# Redesigning a nanobody against a DUF520 family protein

The target is a bacterial DUF520 family protein: MPTFDIVSKYDIQEVENSVNMVTRDITNRYDFRGSDTTITFNKKEGSIKIESDSDMRISAVRDMLEKRAIGRSVALKTFKFNDIEKGSGMTVRQKVELQEGISKENAKKVNKMIKDREKNR

The starting nanobody, numbered sequentially along its chain, is: QVQLQESGGGLVQSGGSLRLSCAASRNIFSFIIMGWYRQAPGNQRELVASIADTGSTYYVDSVKGRFTISRDIAENTVYLQMNSLNPEDTAVYYCKGQILERAVQYKYWGKGTQVTVSS

This is the structural model for those sequences.
């Protein structure tokens, strides 16, 4: 089996840690009082769901997620923020798809493979 | 299994006081937030007060200065002290607790306790 993949998978545990930290931020912020705002990570689907009562609060949760993710070395390109959609009743929601990319480690391996192929010509 | 049990409801005259208790089957610090909600007949269930695991409290405007949420860590109990009660406070009061586990929030409700405030 190959020893590495060209496509880097995001660190599931660090995304989970980031979402947990955002949930705690929401529960402790006075400006979210009574808003019924939640953020949930679906590990099997590879997505995050943000639900709230306003676009303004959705944007605030996005900002918190990005800040917490940076602090945990999760690249912001990991997150694809879809359009904000209407939920049931007066709620709004935003689905965040988690994307894979090429890591520095895998990029180094690819470069080495190319150099090795040039030598063996 | 997580269980929440309310007590302390009853009939009280306007201007009176009651203290509600919510006994948890677990250490109350395992809940990221606990709170009291109430529902009058024909109305939606509404938040009254909450307390986060950090100790941070929140009250809806209609109860500020009259109600106080608190906790007793040793007894695994959250309280709602209700003073200066009026007939509009009449409702079933529910305890709610939320546990955060692996980026999923789990919500637990008690069965409720009736508070009736007579004129």

All structures and binding effects described here are computed, not measured.

## I33H

The binder's Ile33, in CDR1, only grazes the target's Thr27. Is the I33H candidate predicted to be better than the starting design, worse, or tied?

Far worse. The model cannot place it reliably on the target, so Ile33 stays. So light a contact does not explain the loss, though a polar ring may fit poorly where an aliphatic side chain sits.

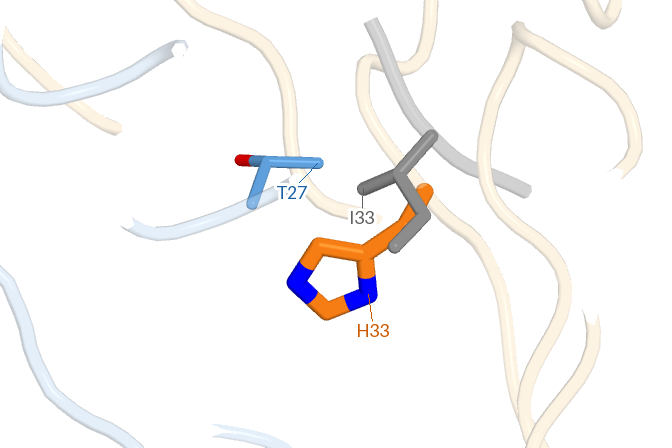
I33H beside the target's Thr27, with the old side chain gray, the new one orange and target residues blue. Only one of the repeated predictions is pictured each time, with dashes for its possible hydrogen bonds; the text counts only contacts that most of the models share.

## L100S

In CDR3, the binder's Leu100 rests against Asn20 and Thr23 on a target helix. Would L100S be expected to raise or lower binding?

Lower it sharply, most likely. No dependable binding arrangement emerges, and Leu100 is kept. Serine is probably too small and polar to cover the helix as leucine does.

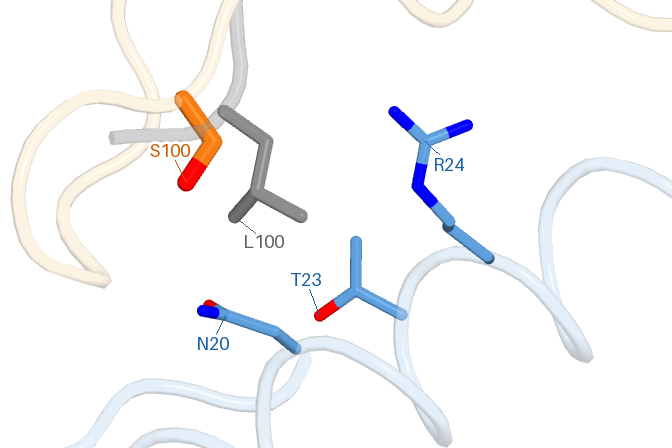
L100S, overlaid on the earlier design's pose, with the target's Asn20, Thr23 and Arg24.

## I32L

The binder's Ile32, in CDR1, brushes the target's Thr23, Arg24 and Thr27. How would I32L change the predicted interaction?

It would leave it about the same, so the substitution is not adopted. Leucine settles more closely against Arg24 and Thr27, but this exchange of similar hydrophobic side chains brings no clear advantage.

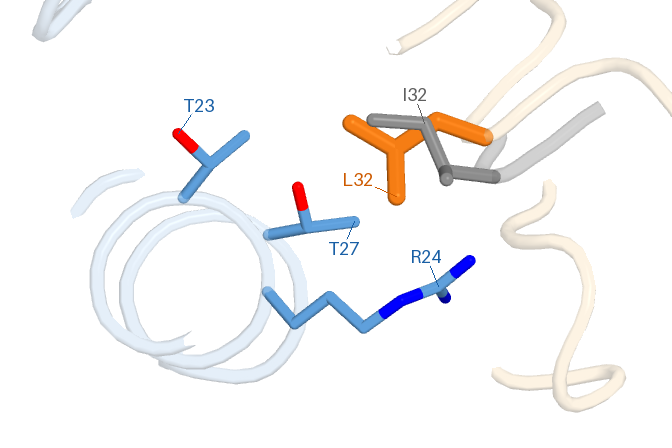
I32L with the target's Thr23, Arg24 and Thr27.

## D53E

The binder's Asp53, in CDR2, forms a salt bridge with the target's Arg24. Would you expect D53E to destabilise the complex?

No, the complex is predicted to be stabilised, and this becomes the best design so far. Glutamate keeps the salt bridge, and the binder's Leu100 now also touches Arg24. The extra methylene may let the charges pair while the arginine lies against the leucine.

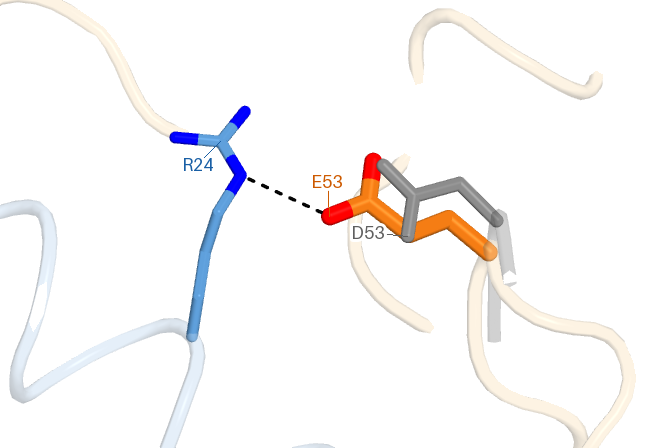
D53E with the target's Arg24.

## Y59P

The binder's Tyr59, in CDR2, makes only glancing contact with the target's Tyr30. Does Y59P come out better, worse or tied in the prediction?

Much worse, with no trustworthy model of the complex, so Tyr59 remains. Proline restricts the backbone and lacks an amide hydrogen, so it may distort this stretch of the nanobody.

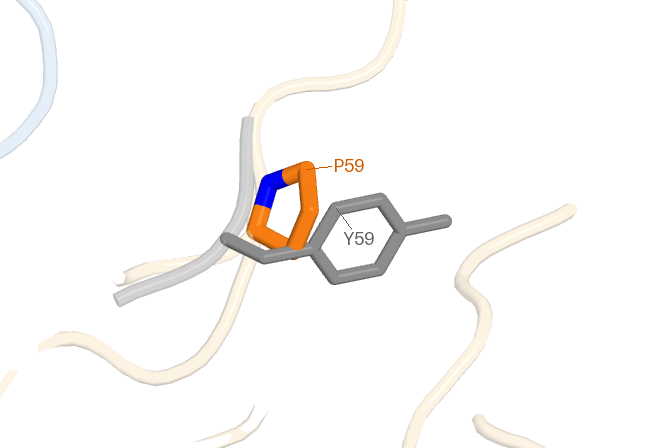
Y59P, overlaid on the earlier design's pose, with no target residue near enough to draw.

## S50N

The binder's Ser50, in CDR2, just reaches the target's Arg33. Relative to the best design so far, should S50N raise or lower predicted binding?

Raise it, most likely, and the substitution is carried forward. Asn50 hydrogen-bonds to both the backbone and the side chain of Arg33, while the binder's Tyr58 gains contact with the target's Gly34. The longer amide's new bonds apparently outweigh those lost from the binder's Thr54 and Lys64 to the target's Asn28 and Tyr30, respectively.

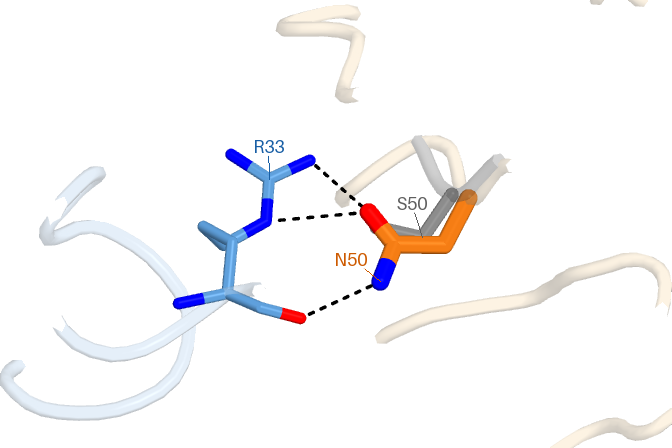
S50N with the target's Arg33.

## E53A

The binder's Glu53 pairs with the target's Arg24. What would E53A do to the modelled interaction?

It would weaken it greatly. The candidate's position on the target becomes uncertain, and Glu53 is retained. Aspartate and glutamate both form the salt bridge and alanine cannot, which suggests that the negative charge matters.

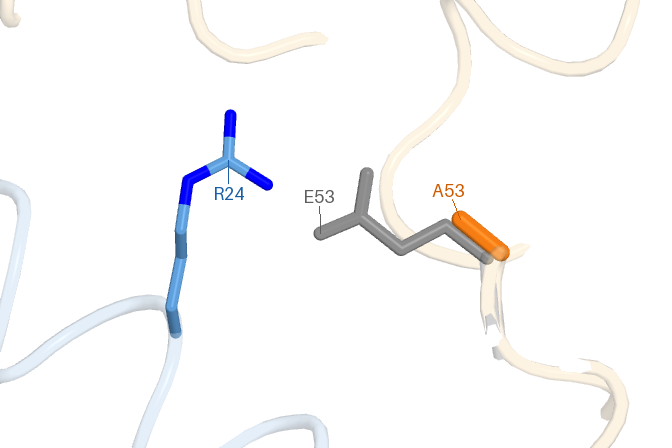
E53A, overlaid on the earlier design's pose, with the target's Arg24.

## Y58S

The binder's Tyr58, in CDR2, lies against the target's Tyr30, Arg33 and Gly34. Is Y58S likely to destabilise the complex?

Yes, the prediction is severe destabilisation, with no credible docking, so Tyr58 stays. Serine keeps a hydroxyl but gives up the ring, whose broad face probably suits the target's tyrosine and arginine.

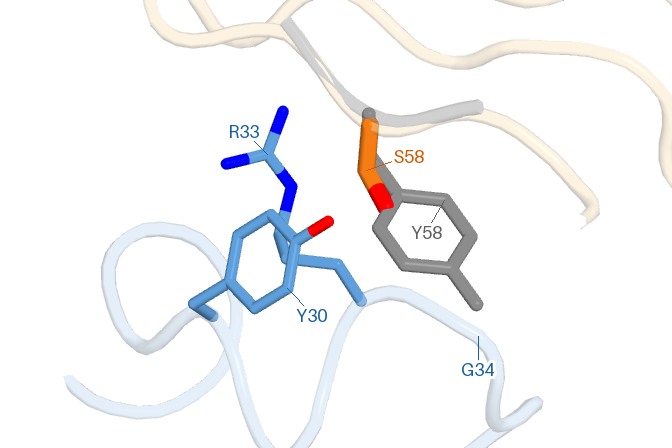
Y58S, overlaid on the earlier design's pose, with the target's Tyr30, Arg33 and Gly34.

## L100I

The binder's Leu100 now touches the target's Asn20, Thr23 and Arg24. Would you rate the predicted result of L100I as better, worse or a tie?

Far worse. The model finds no convincing fit, and leucine is kept. Isoleucine is just as large and similarly hydrophobic but branches nearer the backbone, so this position appears to depend on shape.

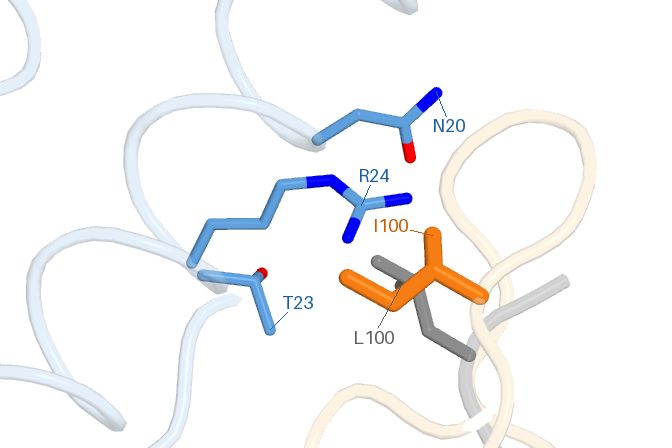
L100I with the target's Asn20, Thr23 and Arg24.

## A52N

The binder's Ala52, in CDR2, lightly touches the target's Thr27, Asn28 and Arg33. Is A52N expected to raise or lower binding?

Raise it, most likely, giving a new best design so far. Asn52 hydrogen-bonds to the backbone of Thr27 and to Asn28, and rests against Arg33. The binder's Ile33 also closes in on Thr27. An amide seems to engage polar groups here that a methyl cannot.

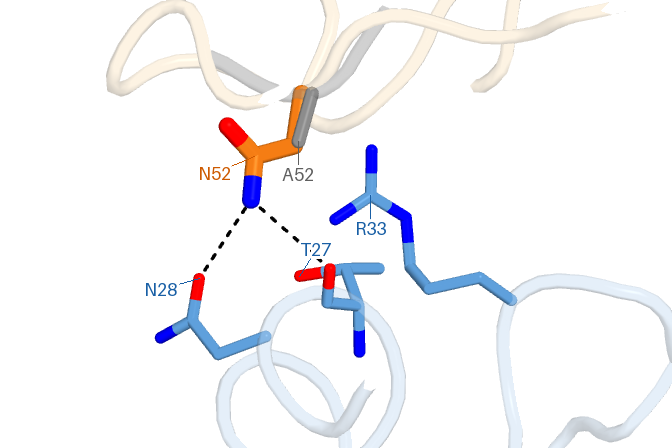
A52N with the target's Thr27, Asn28 and Arg33.

## I32V/Y58L/L100F

The binder's Ile32 contacts the target's Thr27, its Tyr58 covers Tyr30, Arg33 and Gly34, and its Leu100 meets Asn20, Thr23 and Arg24. How would I32V/Y58L/L100F alter the predicted interaction?

It would weaken it drastically, leaving no reliable binding geometry, and none of the substitutions is kept. The earlier sensitivity of positions 58 and 100 makes both suspects, but the effects cannot be separated.

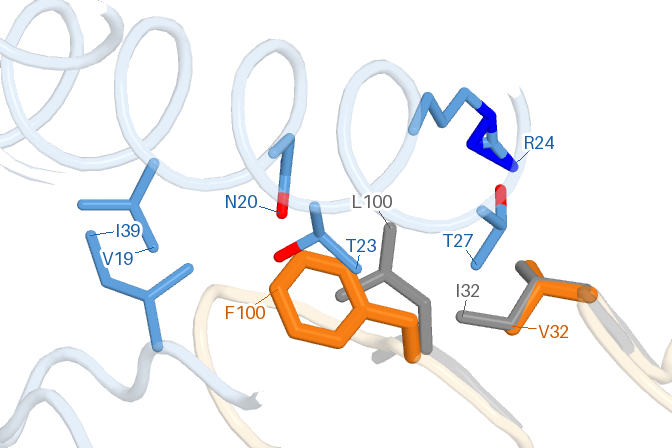
L100F and I32V, overlaid on the earlier design's pose, with target residues including Asn20, Thr23, Arg24 and Thr27.

## T57Y

The binder's Thr57, in CDR2, skims the target's Tyr30 and Arg33. Would you expect T57Y to destabilise the complex?

No, predicted stability stays about the same, and Thr57 is left in place. Tyrosine only grazes Arg33, so its extra bulk seems to find little target surface to use.

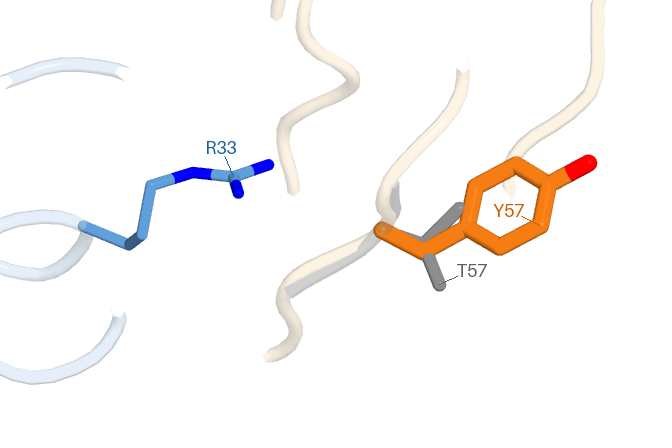
T57Y with the target's Arg33.

## I32L/K96R/Q98N

The binder's Ile32 touches the target's Thr27. In CDR3, Lys96 forms a salt bridge with the target's Asp36, while Gln98 has no lasting target contact. Is I32L/K96R/Q98N predicted to be better, worse or tied?

Better, and all three substitutions are carried forward. Leu32 reaches the target's Arg24 as well as Thr27, Arg96 keeps the salt bridge, and Asn98 still makes no consistent contact. The binder's Ile33 shifts from the target's Thr27 to Arg33, and its Gln105 loses contact with Thr38 and a hydrogen bond to the backbone of Ile39.

I32L alone was neutral in an earlier design, so the gain may come from the other substitutions or from the combination. The contacts do not settle which.

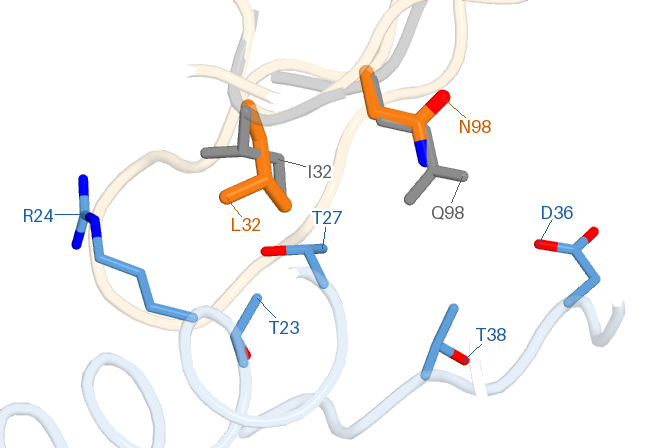
I32L and Q98N with the target's Thr23, Arg24, Thr27, Asp36 and Thr38.

## A103Y

The binder's Ala103, in CDR3, nestles against the target's Glu16, Val19 and Phe41. Its backbone hydrogen-bonds to the target's Asn20 and to the backbone of Phe41. Would A103Y be expected to raise or lower binding?

Lower it steeply, most likely. The model cannot settle on a bound position, and Ala103 stays. A large ring probably has no room between the target's helix and strand, and would pull those backbone bonds apart.

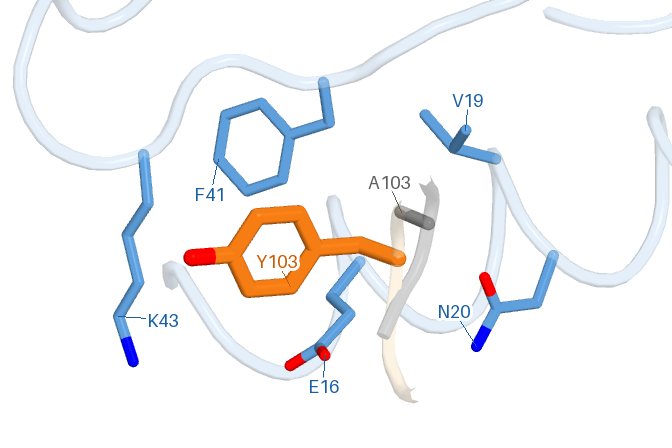
A103Y with the target's Glu16, Val19, Asn20, Phe41 and Lys43.

## I33F

The binder's Ile33 now leans on the target's Arg33. How would I33F change the computed interaction?

It would weaken it, so isoleucine is retained. Phenylalanine contacts the target's Thr27 instead of Arg33. Since histidine also fared poorly, this position seems to prefer a branched aliphatic side chain to a flat ring, polar or not.

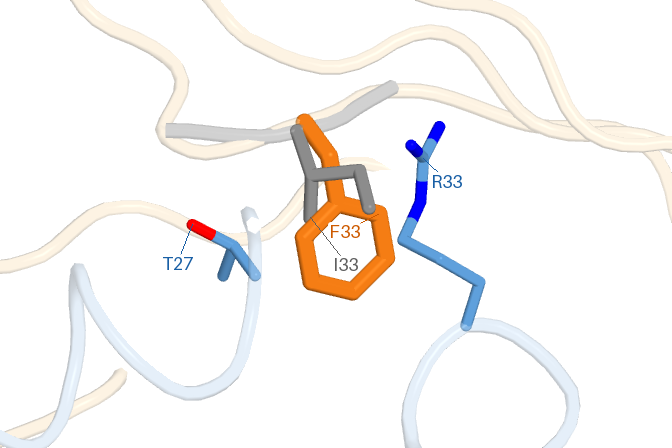
I33F with the target's Thr27 and Arg33.

## N50Y/R102Y/Q105S

The binder's Asn50 hydrogen-bonds to the target's Arg33. In CDR3, Arg102 lies against the target's Glu16, close to the like-charged Lys43, and Gln105 touches the target's Thr23. Would N50Y/R102Y/Q105S be expected to destabilise the complex?

Yes, the complex is likely to be badly destabilised. No dependable arrangement is found, and all three substitutions are dropped. Losing the amide at position 50 is a plausible cause, but no substitution here is tested alone.

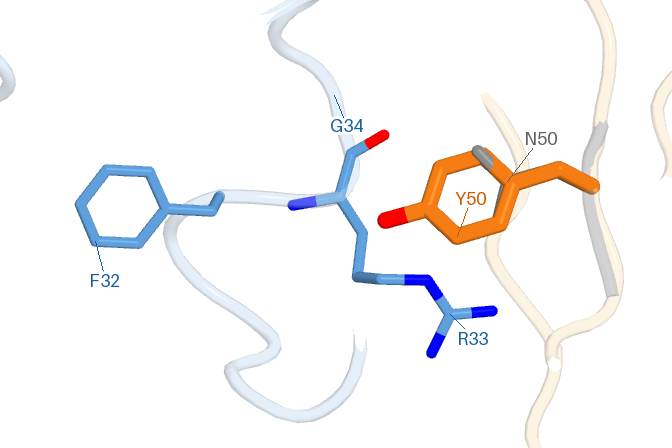
N50Y, overlaid on the earlier design's pose, with the target's Phe32, Arg33 and Gly34.

## A103M

The binder's Ala103 still sits against the target's Glu16, Val19 and Phe41, with backbone hydrogen bonds to Asn20 and Phe41. Is A103M better, worse or a tie in the prediction?

Far worse, with no reliable placement on the target, so alanine is kept. Flexible methionine fares poorly just as tyrosine does, which points to limited space.

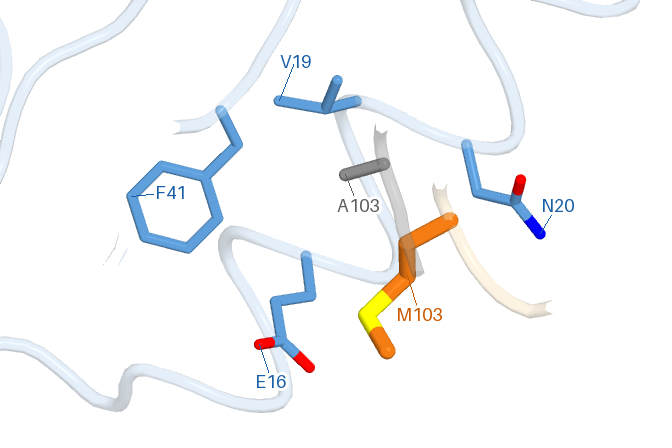
A103M with the target's Glu16, Val19, Asn20 and Phe41.

## The resulting design

The best design overall carries I32L/S50N/A52N/D53E/K96R/Q98N. It is predicted to bind far better than the starting nanobody, and its interface is modelled with confidence.

Its sequence is: QVQLQESGGGLVQSGGSLRLSCAASRNIFSFLIMGWYRQAPGNQRELVANINETGSTYYVDSVKGRFTISRDIAENTVYLQMNSLNPEDTAVYYCRGNILERAVQYKYWGKGTQVTVSS

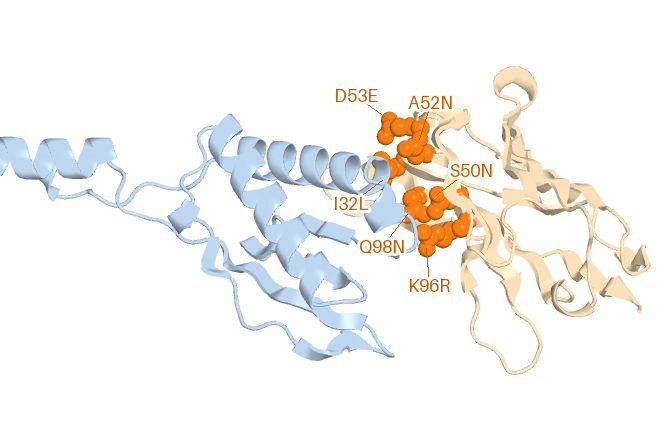
The final complex, with the target pale blue, the binder pale orange and side chains that differ from the start as orange spheres.

## What this target wants from a binder

In CDR2, the predictions favor asparagines at binder positions 50 and 52, hydrogen-bonding to the target's Thr27, Asn28 and Arg33. They favor an acid at position 53 opposite the target's Arg24, preferably glutamate, and the ring of the binder's Tyr58 over the target's Tyr30, Arg33 and Gly34.

In CDR3, they favor leucine at position 100 against the target's helix, and a small residue, alanine, at 103, where the backbone pairs with the target's Phe41. The binder's Arg96 and Lys107 complement the target's Asp36, though neither charge is tested by removal. In CDR1, position 32 accepts leucine or isoleucine, while 33 does best with isoleucine.

The predictions argue against rings at binder position 33, proline at 59, bulk at 103, and loss of the acid at 53 or the ring at 58. At position 100, even leucine's isomer is best avoided.